# Shaping a minibinder against WcaK

The target is the colanic acid biosynthesis pyruvyl transferase WcaK, from Pseudomonadota.

Target sequence: NITTAKVEHGVDTAWLVDHHTEDFTASYAVQHWLDVAAQQKTVAITLRELAPFDKRLGTTQQAYEKAFAGVVNRILDEGYQVIALSTCTGIDSYNKDDRMVALNLGQYVNDPVRYHVVMDELNDLEMGKILAACDLTVGTRLHSAIISMNFMTPAIAINYEHKSAGIMRQLGLPEMAVDIRHLLDGSLEVMVAGALGQVPELRMRLGDAVTRERERGVSMVQ

Starting minibinder: SFEGMSPAERYRALVIHPLEQSIRFLRRWLRRAERQAEENPSDEVEEDIRLTRRIIRFIRRLLARL

In silico complex, binder last:
Amino acid sequence: NITTAKVEHGVDTAWLVDHHTEDFTASYAVQHWLDVAAQQKTVAITLRELAPFDKRLGTTQQAYEKAFAGVVNRILDEGYQVIALSTCTGIDSYNKDDRMVALNLGQYVNDPVRYHVVMDELNDLEMGKILAACDLTVGTRLHSAIISMNFMTPAIAINYEHKSAGIMRQLGLPEMAVDIRHLLDGSLEVMVAGALGQVPELRMRLGDAVTRERERGVSMVQ
Amino acid sequence: SFEGMSPAERYRALVIHPLEQSIRFLRRWLRRAERQAEENPSDEVEEDIRLTRRIIRFIRRLLARL
């Protein structure tokens, strides 16, 4: 199998692809982060440069990073560590790299030693294996939320377009798509804390939804 | 695996090593930004340089306390 589903076919394609292989041998980087995640309860996050959406949202990159740091600080207060994973890492000439966002956010974190920025450049399977070891994903990058759910970790998707809300409705988890304005106004902190109290229930609901989508996809092909 | 590691080895793996990796990345980022500033100066590139240096100082101060 190719390690990831083609995004061009939407979430249905992601649910039809084999979720994991039992043959996967963890790289040094993956094993390190699995070991880190095993040390305590872990929430994964993903971040991005908001441009070009920042203008429409009436906000700034700094405001986004500070607001998200508020969510991180709340997660730390709940007894979790935080791992920041990055899907857009700068290989091209545009100088965009989610890792820079995560590093800058760290300056606003009250207990930075429990806030870990993953500097390793990971493919989708590697990211999924790490996310599988986490309790919850809070993702700005929709791609990361999809991978998380494929690997059976509940995900809160921060919605600044329509795609995140649509996917969560399809899964029967509409509350897991949260409008970015709740991040920016600080109310996401409480929502994330609430989700942390419900992880076993969310995981069960996610499992049911993934099973249902896989069965629907197989039926459609036949 | 962290099994078989001393407490000091686990602390280095969990806390110190990732911060050192972050500094190495930031130094590469800074060198690229400085070259861009030499070739095509702009307020955006100068701000990137300033921000990157600030993050490096933050992590260095954090490491010094650990």
């Amino acid at each position: 199998n190719i390690t990831t589903a083609k995004v061009e076919h939407g979430v249905d394609t992601a649910w039809l692809v084999d979720h994991h292989t039992e043959d996967f041998t963890a790289s040094y980087a993956v094993q390190h982060w699995l070991d880190v995640a095993a040390q305590q309860k872990t929430v994964a996050i993903t971040l991005r440069e908001l441009a070009p959406f920042d203008k429409r949202l009436g906000t700034t990159q700094q405001a986004y990073e500070k607001a998200f740091a508020g969510v991180v600080n709340r997660i730390l207060d709940e007894g979790y560590q935080v791992i920041a994973l990055s899907t857009c890492t700068g290989i091209d000439s545009y100088n965009k790299d989610d890792r820079m966002v995560a590093l800058n956010l760290g300056q606003y974190v009250n207990d930075p030693v429990r806030y870990h920025v993953v500097m390793d450049e990971l493919n989708d399977l590697e990211m999924g294996k790490i996310l599988a070891a986490c309790d919850l994903t809070v993702g700005t990058r929709l791609h990361s939320a999809i991978i998380s759910m494929n690997f059976m970790t509940p995900a809160i998707a921060i919605n600044y377009e329509h795609k995140s809300a649509g996917i969560m409705r399809q899964l029967g988890l509409p509350e897991m798509a949260v409008d970015i304005r709740h991040l920016l106004d600080g109310s996401l902190e409480v929502m994330v804390a609430g989700a942390l109290g419900q992880v076993p229930e969310l995981r069960m609901r996610l499992g049911d939804a993934v099973t249902r989508e896989r069965e629907r996809g197989v039926s459609m092909v036949q | 695996s962290f099994e078989g590691m001393s407490p000091a080895e686990r602390y280095r793996a969990l806390v110190i090593h990732p911060l050192e990796q972050s500094i190495r990345f930031l130094r590469r980022w800074l060198r690229r930004a400085e070259r861009q500033a030499e070739e095509n100066p702009s307020d955006e590139v100068e701000e990137d340089i300033r921000l990157t240096r600030r993050i490096i100082r933050f992590i260095r101060r954090l490491l010094a306390r650990l």

Nothing here was measured: all structures and effects on binding are computed predictions.

## 1. What does Gln36Glu do?

Gln36, in the binder's first helix, hydrogen-bonds to the target's Asn95. The variant comes out behind in the prediction, so the starting sequence remains the working design. Glutamate rests against the target's Tyr94 and loses that bond, perhaps because it lacks glutamine's hydrogen-bond donor.

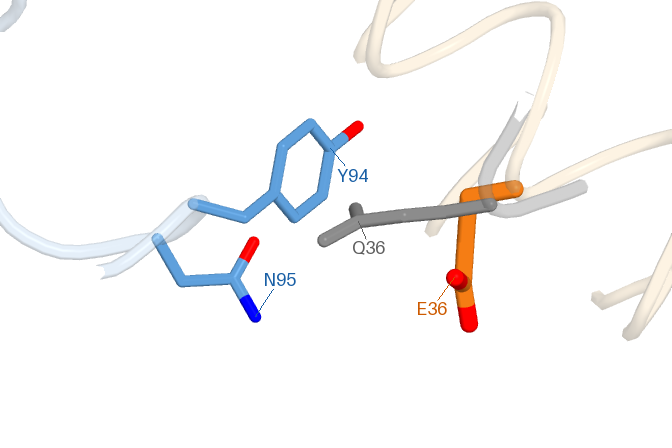
Gln36Glu beside Tyr94 and Asn95, with the old side chain gray, the new one orange and target residues blue. Only one of the repeated predictions is pictured each time, with dashes for its possible hydrogen bonds; the description keeps to bonds found in a majority of the models.

## 2. How does Ser22Gln fare?

Ser22, also in the first helix, touches the target's Met119. Glutamine comes out ahead in the prediction and joins the working design. It keeps Met119 and reaches the target's Leu103, while several contacts near the binder's N-terminus rearrange. Its extra length probably covers more hydrophobic surface while keeping a polar tip.

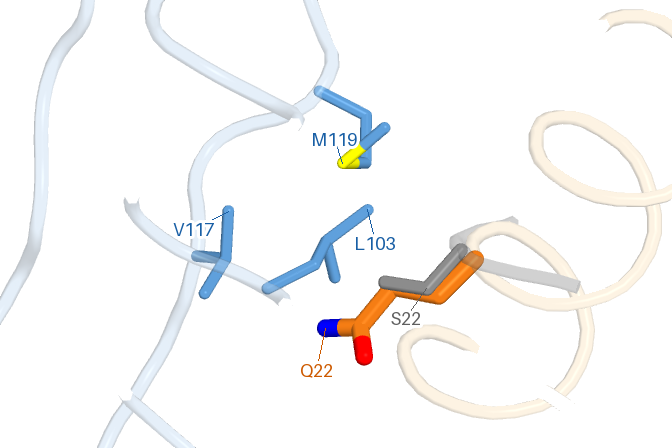
Ser22Gln with the target's Leu103, Val117 and Met119.

## 3. What follows from Phe58His?

Phe58, in the binder's second helix, lies against the target's Gly106, Gln107 and Pro112. The prediction puts this variant behind. Histidine retains only Gln107, suggesting that a smaller, more polar ring covers the glycine and proline poorly.

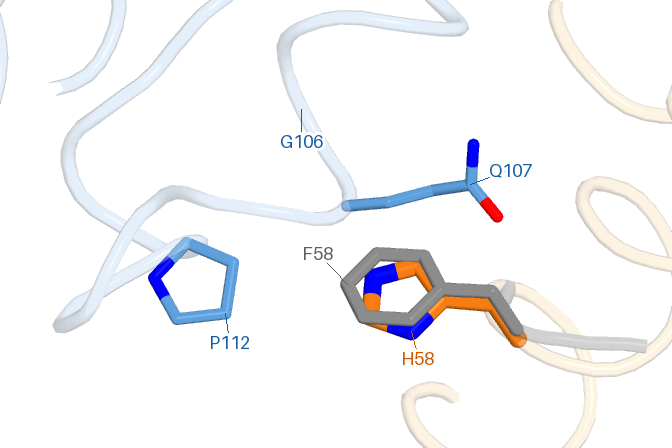
Phe58His with the target's Gly106, Gln107 and Pro112.

## 4. What about Ala13Val with Phe58His?

The same replacement of Phe58 now comes with a mutation at binder Ala13, which grazes the target's His32. This pair also lands behind the working design in the prediction. Valine makes no firmer contact, and histidine again holds only Gln107, which could account for the loss by itself.

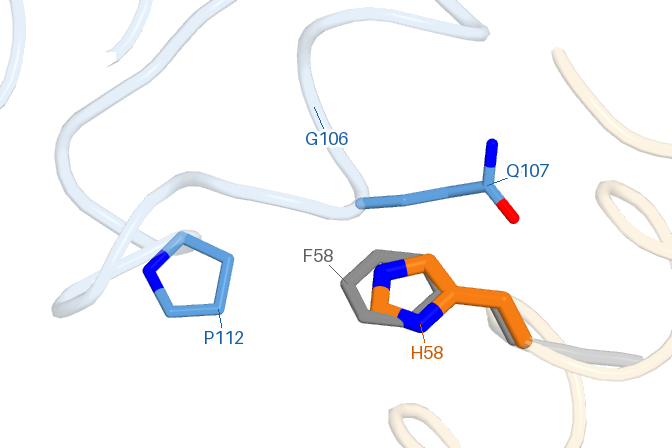
Phe58His with the target's Gly106, Gln107 and Pro112.

## 5. What do Tyr11Ile and Leu14Tyr do together?

In the binder's first helix, Tyr11 has no lasting target contact, while Leu14 touches the target's Val36 and Gln39. The pair comes out ahead in the prediction, and both mutations are carried forward.

Ile11 stays off the target. Tyr14 lies against the target's His32, Asp35 and Val36 and hydrogen-bonds to Asp35. A ring that both packs and donates a hydrogen bond is a plausible explanation, but neither mutation is tried alone.

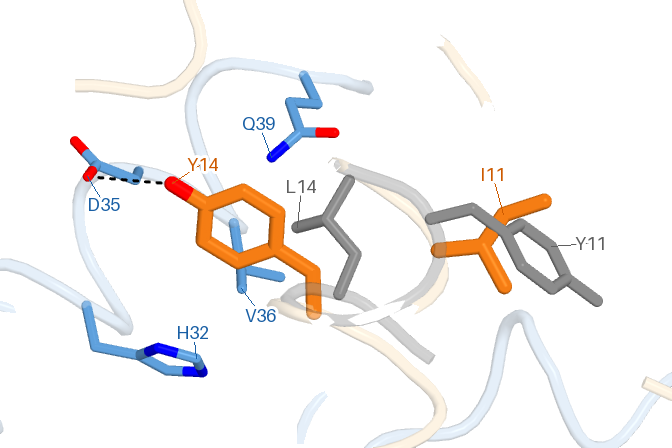
Leu14Tyr and Tyr11Ile with the target's His32, Asp35, Val36 and Gln39.

## 6. What does Asp43Glu change?

Asp43, in the binder's second helix, makes no steady contact with WcaK. The prediction comes out about level, and aspartate stays. Glutamate has the same charge and likewise finds no partner.

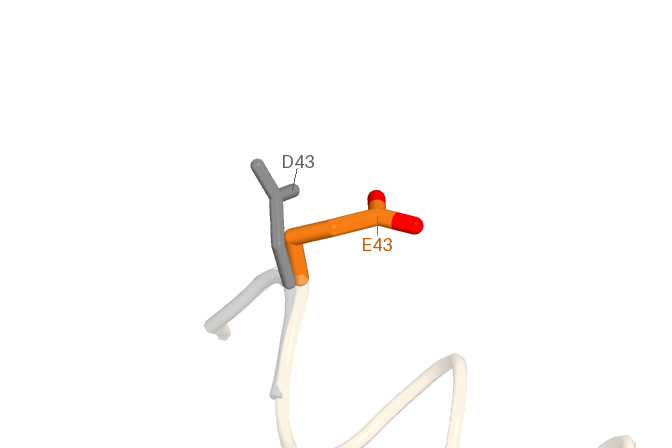
Asp43Glu, with no target residue close enough to draw.

## 7. How does Arg32Lys compare?

The binder's Arg32 leans on the target's Tyr94. Lysine is neither ahead nor behind in the prediction and is not kept. It instead touches the target's Ile91 and hydrogen-bonds to its backbone, apparently an even trade between long, positive side chains.

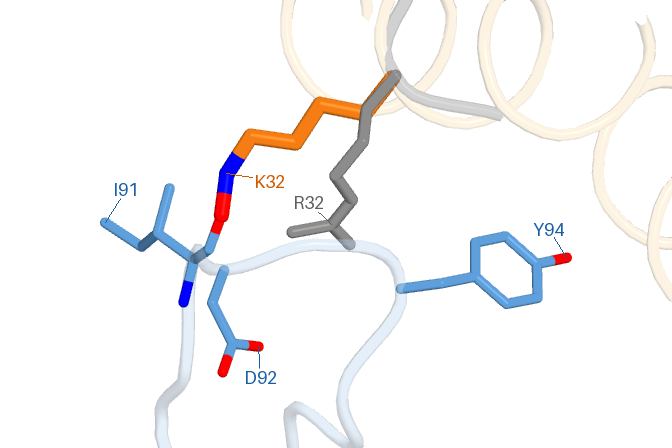
Arg32Lys with the target's Ile91, Asp92 and Tyr94.

## 8. What happens with Gln22Ile?

The binder's Gln22 sits against the target's Leu103 and Met119. Isoleucine falls far behind in the prediction. It touches the same residues, but the binder shifts and its Val15 leaves the target's Val113. The contacts alone do not explain so large a loss; a branched side chain without a polar tip may fit awkwardly here.

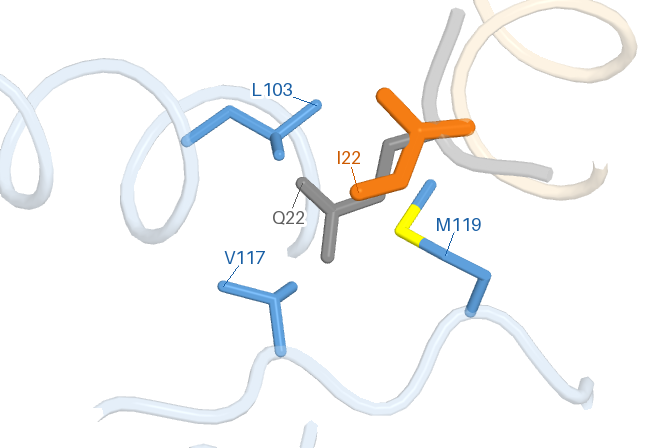
Gln22Ile with the target's Leu103, Val117 and Met119.

## 9. Where do Ser1Met and Phe25Met lead?

The binder's Ser1 only brushes the target's Asp35, whereas Phe25, in the first helix, contacts the target's Arg99, Met100, Leu103 and Met119. The prediction places the variant far behind.

Met1 finds no steady partner, and Met25 keeps only Met119. The binder moves, breaking the hydrogen bond from its Tyr14 to Asp35. Losing the broad ring seems the likelier cause, though the mutations are not separated.

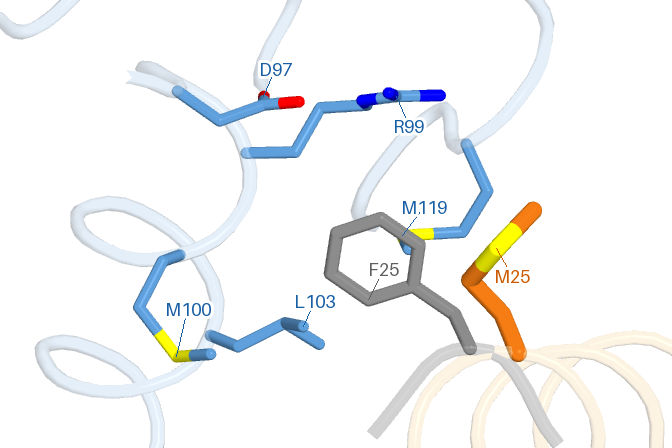
Phe25Met with the target's Asp97, Arg99, Met100, Leu103 and Met119.

## 10. What about Phe25Leu with Ile55Met?

Binder residues Phe25 and Ile55 meet the target's Leu103 from different helices, and Ile55 also touches its Asn104. This pair ends up far behind in the prediction. No reliable binding arrangement emerges, so new contacts cannot be read. Altering both side chains around Leu103 may disrupt their shared packing.

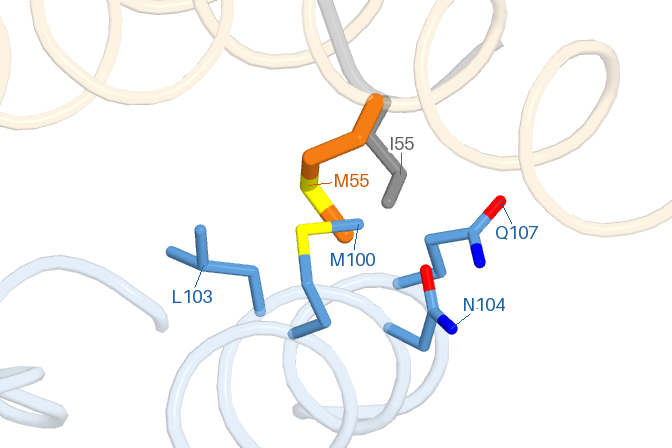
Ile55Met with the target's Met100, Leu103, Asn104 and Gln107.

## 11. What does Arg54Gln do?

Arg54, in the binder's second helix, skims the target's Gln107. The variant draws roughly even in the prediction, leaving the working design unchanged. Glutamine settles against Gln107 and hydrogen-bonds to it, but may simply replace bonds both residues would otherwise make with water.

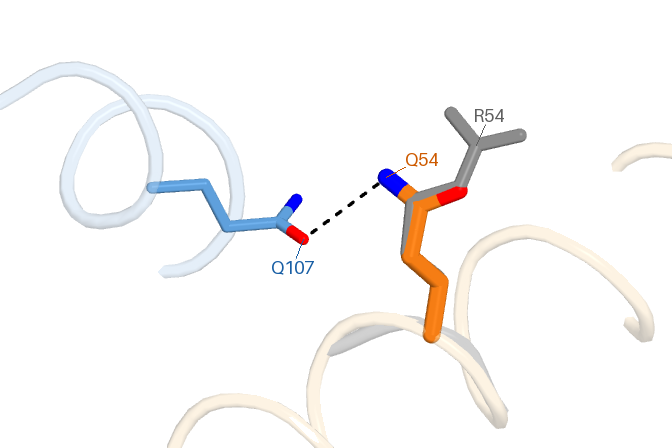
Arg54Gln beside the target's Gln107.

## 12. How do Ile55Val and Leu62Met fare?

Along the binder's second helix, Ile55 touches the target's Leu103 and Asn104, and Leu62 touches its Pro112. Together the mutations come out behind in the prediction. Yet both keep their partners, with Val55 adding the target's Gln107 and Met62 its Val113. The contacts do not explain the loss, and neither mutation can be singled out.

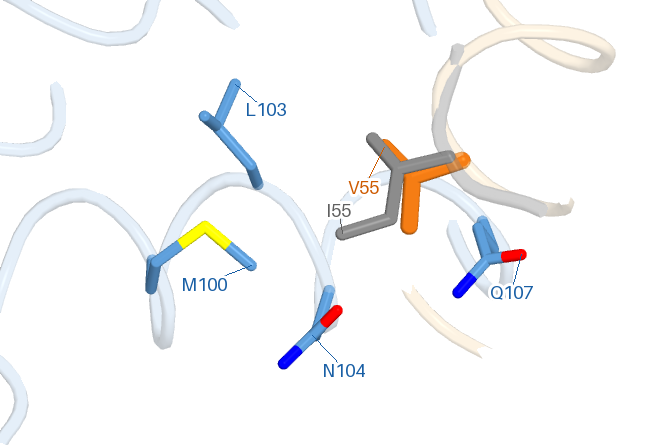
Ile55Val with the target's Met100, Leu103, Asn104 and Gln107.

## 13. What comes of Phe25Gln?

Here the only mutation is at the binder's Phe25, the ring against the target's Arg99, Met100, Leu103 and Met119. Glutamine comes out far behind in the prediction, with no dependable placement on WcaK. A flexible amide is probably a poor substitute for a flat hydrophobic face among these largely nonpolar neighbors.

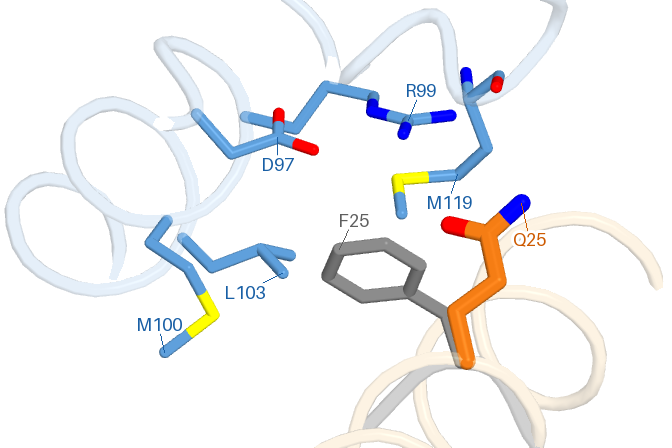
Phe25Gln, overlaid on the working design's pose, with the target's Asp97, Arg99, Met100, Leu103 and Met119.

## 14. What do Pro18Leu and Leu26Val do?

In the binder's first helix, Pro18 hardly meets the target's His32, while Leu26 rests on its Met100 and Leu103. The prediction leaves this variant far behind.

Leu18 reaches the target's Trp33 and Met119, but Val26 scarcely touches its former partners. The binder shifts, and its Phe2 loses the target's Asp35, Ala38 and Gln39. Either added bulk at 18 or shorter reach at 26 could be responsible.

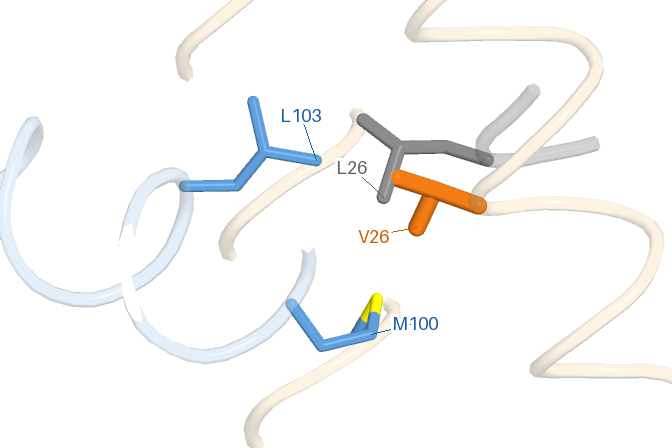
Leu26Val with the target's Met100 and Leu103.

## 15. How about Ala13Asn with Gln22Leu?

The binder's Ala13 sits at the fringe of the target's His32, and Gln22 contacts the target's Leu103 and Met119. This combination finishes far behind in the prediction and has no trustworthy docked position. Like isoleucine, leucine removes the polar tip at 22, although Asn13 may contribute too.

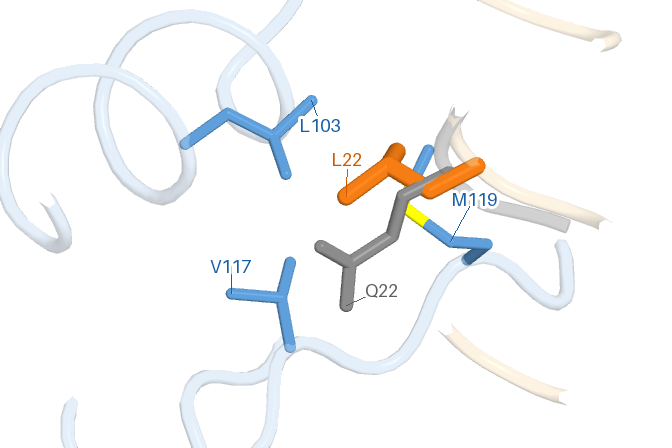
Gln22Leu, overlaid on the working design's pose, with the target's Leu103, Val117 and Met119.

## 16. What does Trp29Leu change?

Trp29, a helical turn beyond the binder's Phe25, lies against the target's Asp97 and Met100. Leucine comes out behind in the prediction. It keeps Met100 but trades Asp97 for the target's Tyr94, and probably covers less surface than the indole ring.

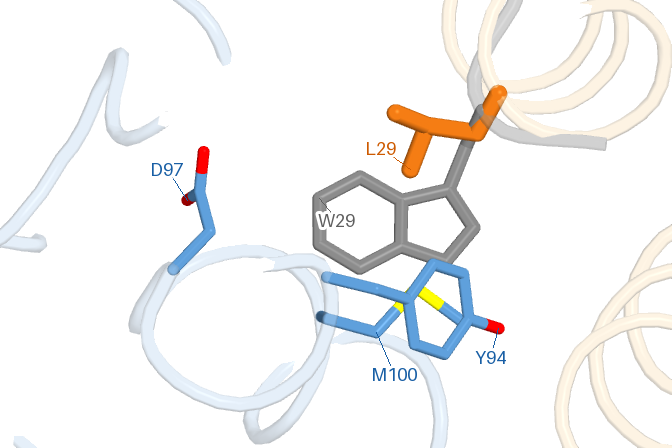
Trp29Leu with the target's Tyr94, Asp97 and Met100.

## 17. How does Gln22Glu compare?

This mutation puts a charge on binder residue 22, where glutamine touches the target's Leu103 and Met119. In the prediction it drops far behind, without a convincing bound structure. The side chains are nearly identical in shape, so the likely problem is a negative charge beside hydrophobic residues, or the loss of the amide's hydrogen-bond donor.

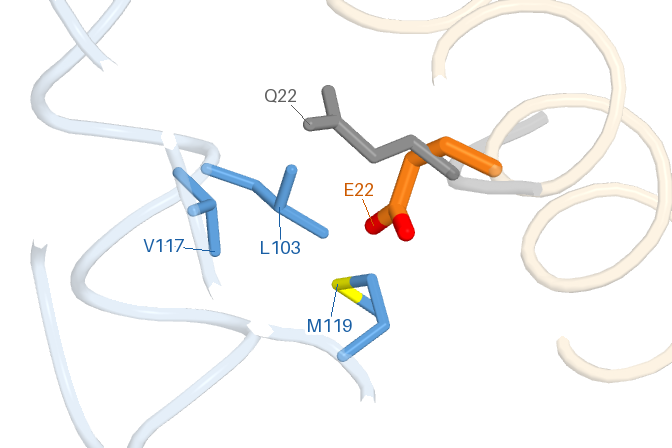
Gln22Glu, overlaid on the working design's pose, with the target's Leu103, Val117 and Met119.

## 18. What happens with Ala13Val and Phe25Ile?

The binder's Ala13 is marginal to the target's His32, while Phe25 spans the target's Arg99, Met100, Leu103 and Met119. The variant comes out behind in the prediction.

Val13 stays marginal, and Ile25 holds only Met119. The binder's Leu26 loses Met100, while its Trp29 picks up Arg99 and Met119. That partial compensation may explain why the loss is smaller than in the other variants lacking Phe25.

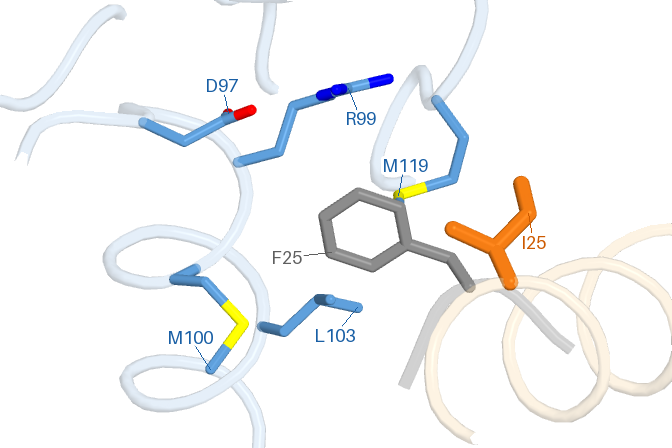
Phe25Ile with the target's Asp97, Arg99, Met100, Leu103 and Met119.

## What WcaK wants from a binder

The best design carries Tyr11Ile, Leu14Tyr and Ser22Gln. It comes out far ahead of the start in the prediction, with a confidently modelled interface.

Final sequence: SFEGMSPAERIRAYVIHPLEQQIRFLRRWLRRAERQAEENPSDEVEEDIRLTRRIIRFIRRLLARL

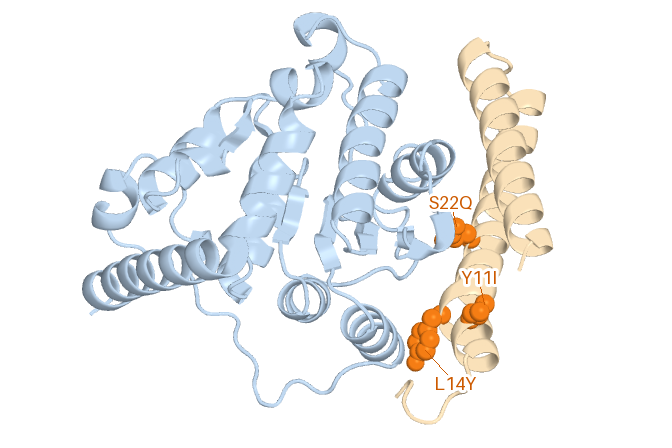
The final complex, with the target pale blue, the binder pale orange and side chains that differ from the start as orange spheres.

The predictions favor broad hydrophobic cover for the target's Met100, Leu103 and Met119, supplied by the binder's Phe25, Leu26 and Trp29. Every variant lacking Phe25 falls behind. Beside it, binder position 22 does best with glutamine, which is long, polar and neutral.

On the binder's second helix, the predictions favor Phe58 over the target's Gly106, Gln107 and Pro112, flanked by the aliphatic Ile55 and Leu62. Near the N-terminus, the binder's Phe2 and Val15 add packing, and the preferred design has Tyr14 hydrogen-bonded to the target's Asp35, a gain seen only together with Ile11. Binder positions 32, 43 and 54 tolerate the swaps tried.

The predictions argue against smaller or more polar replacements for the binder's rings at 25, 29 and 58, branched hydrophobic residues at 22, and glutamate at 22 or 36.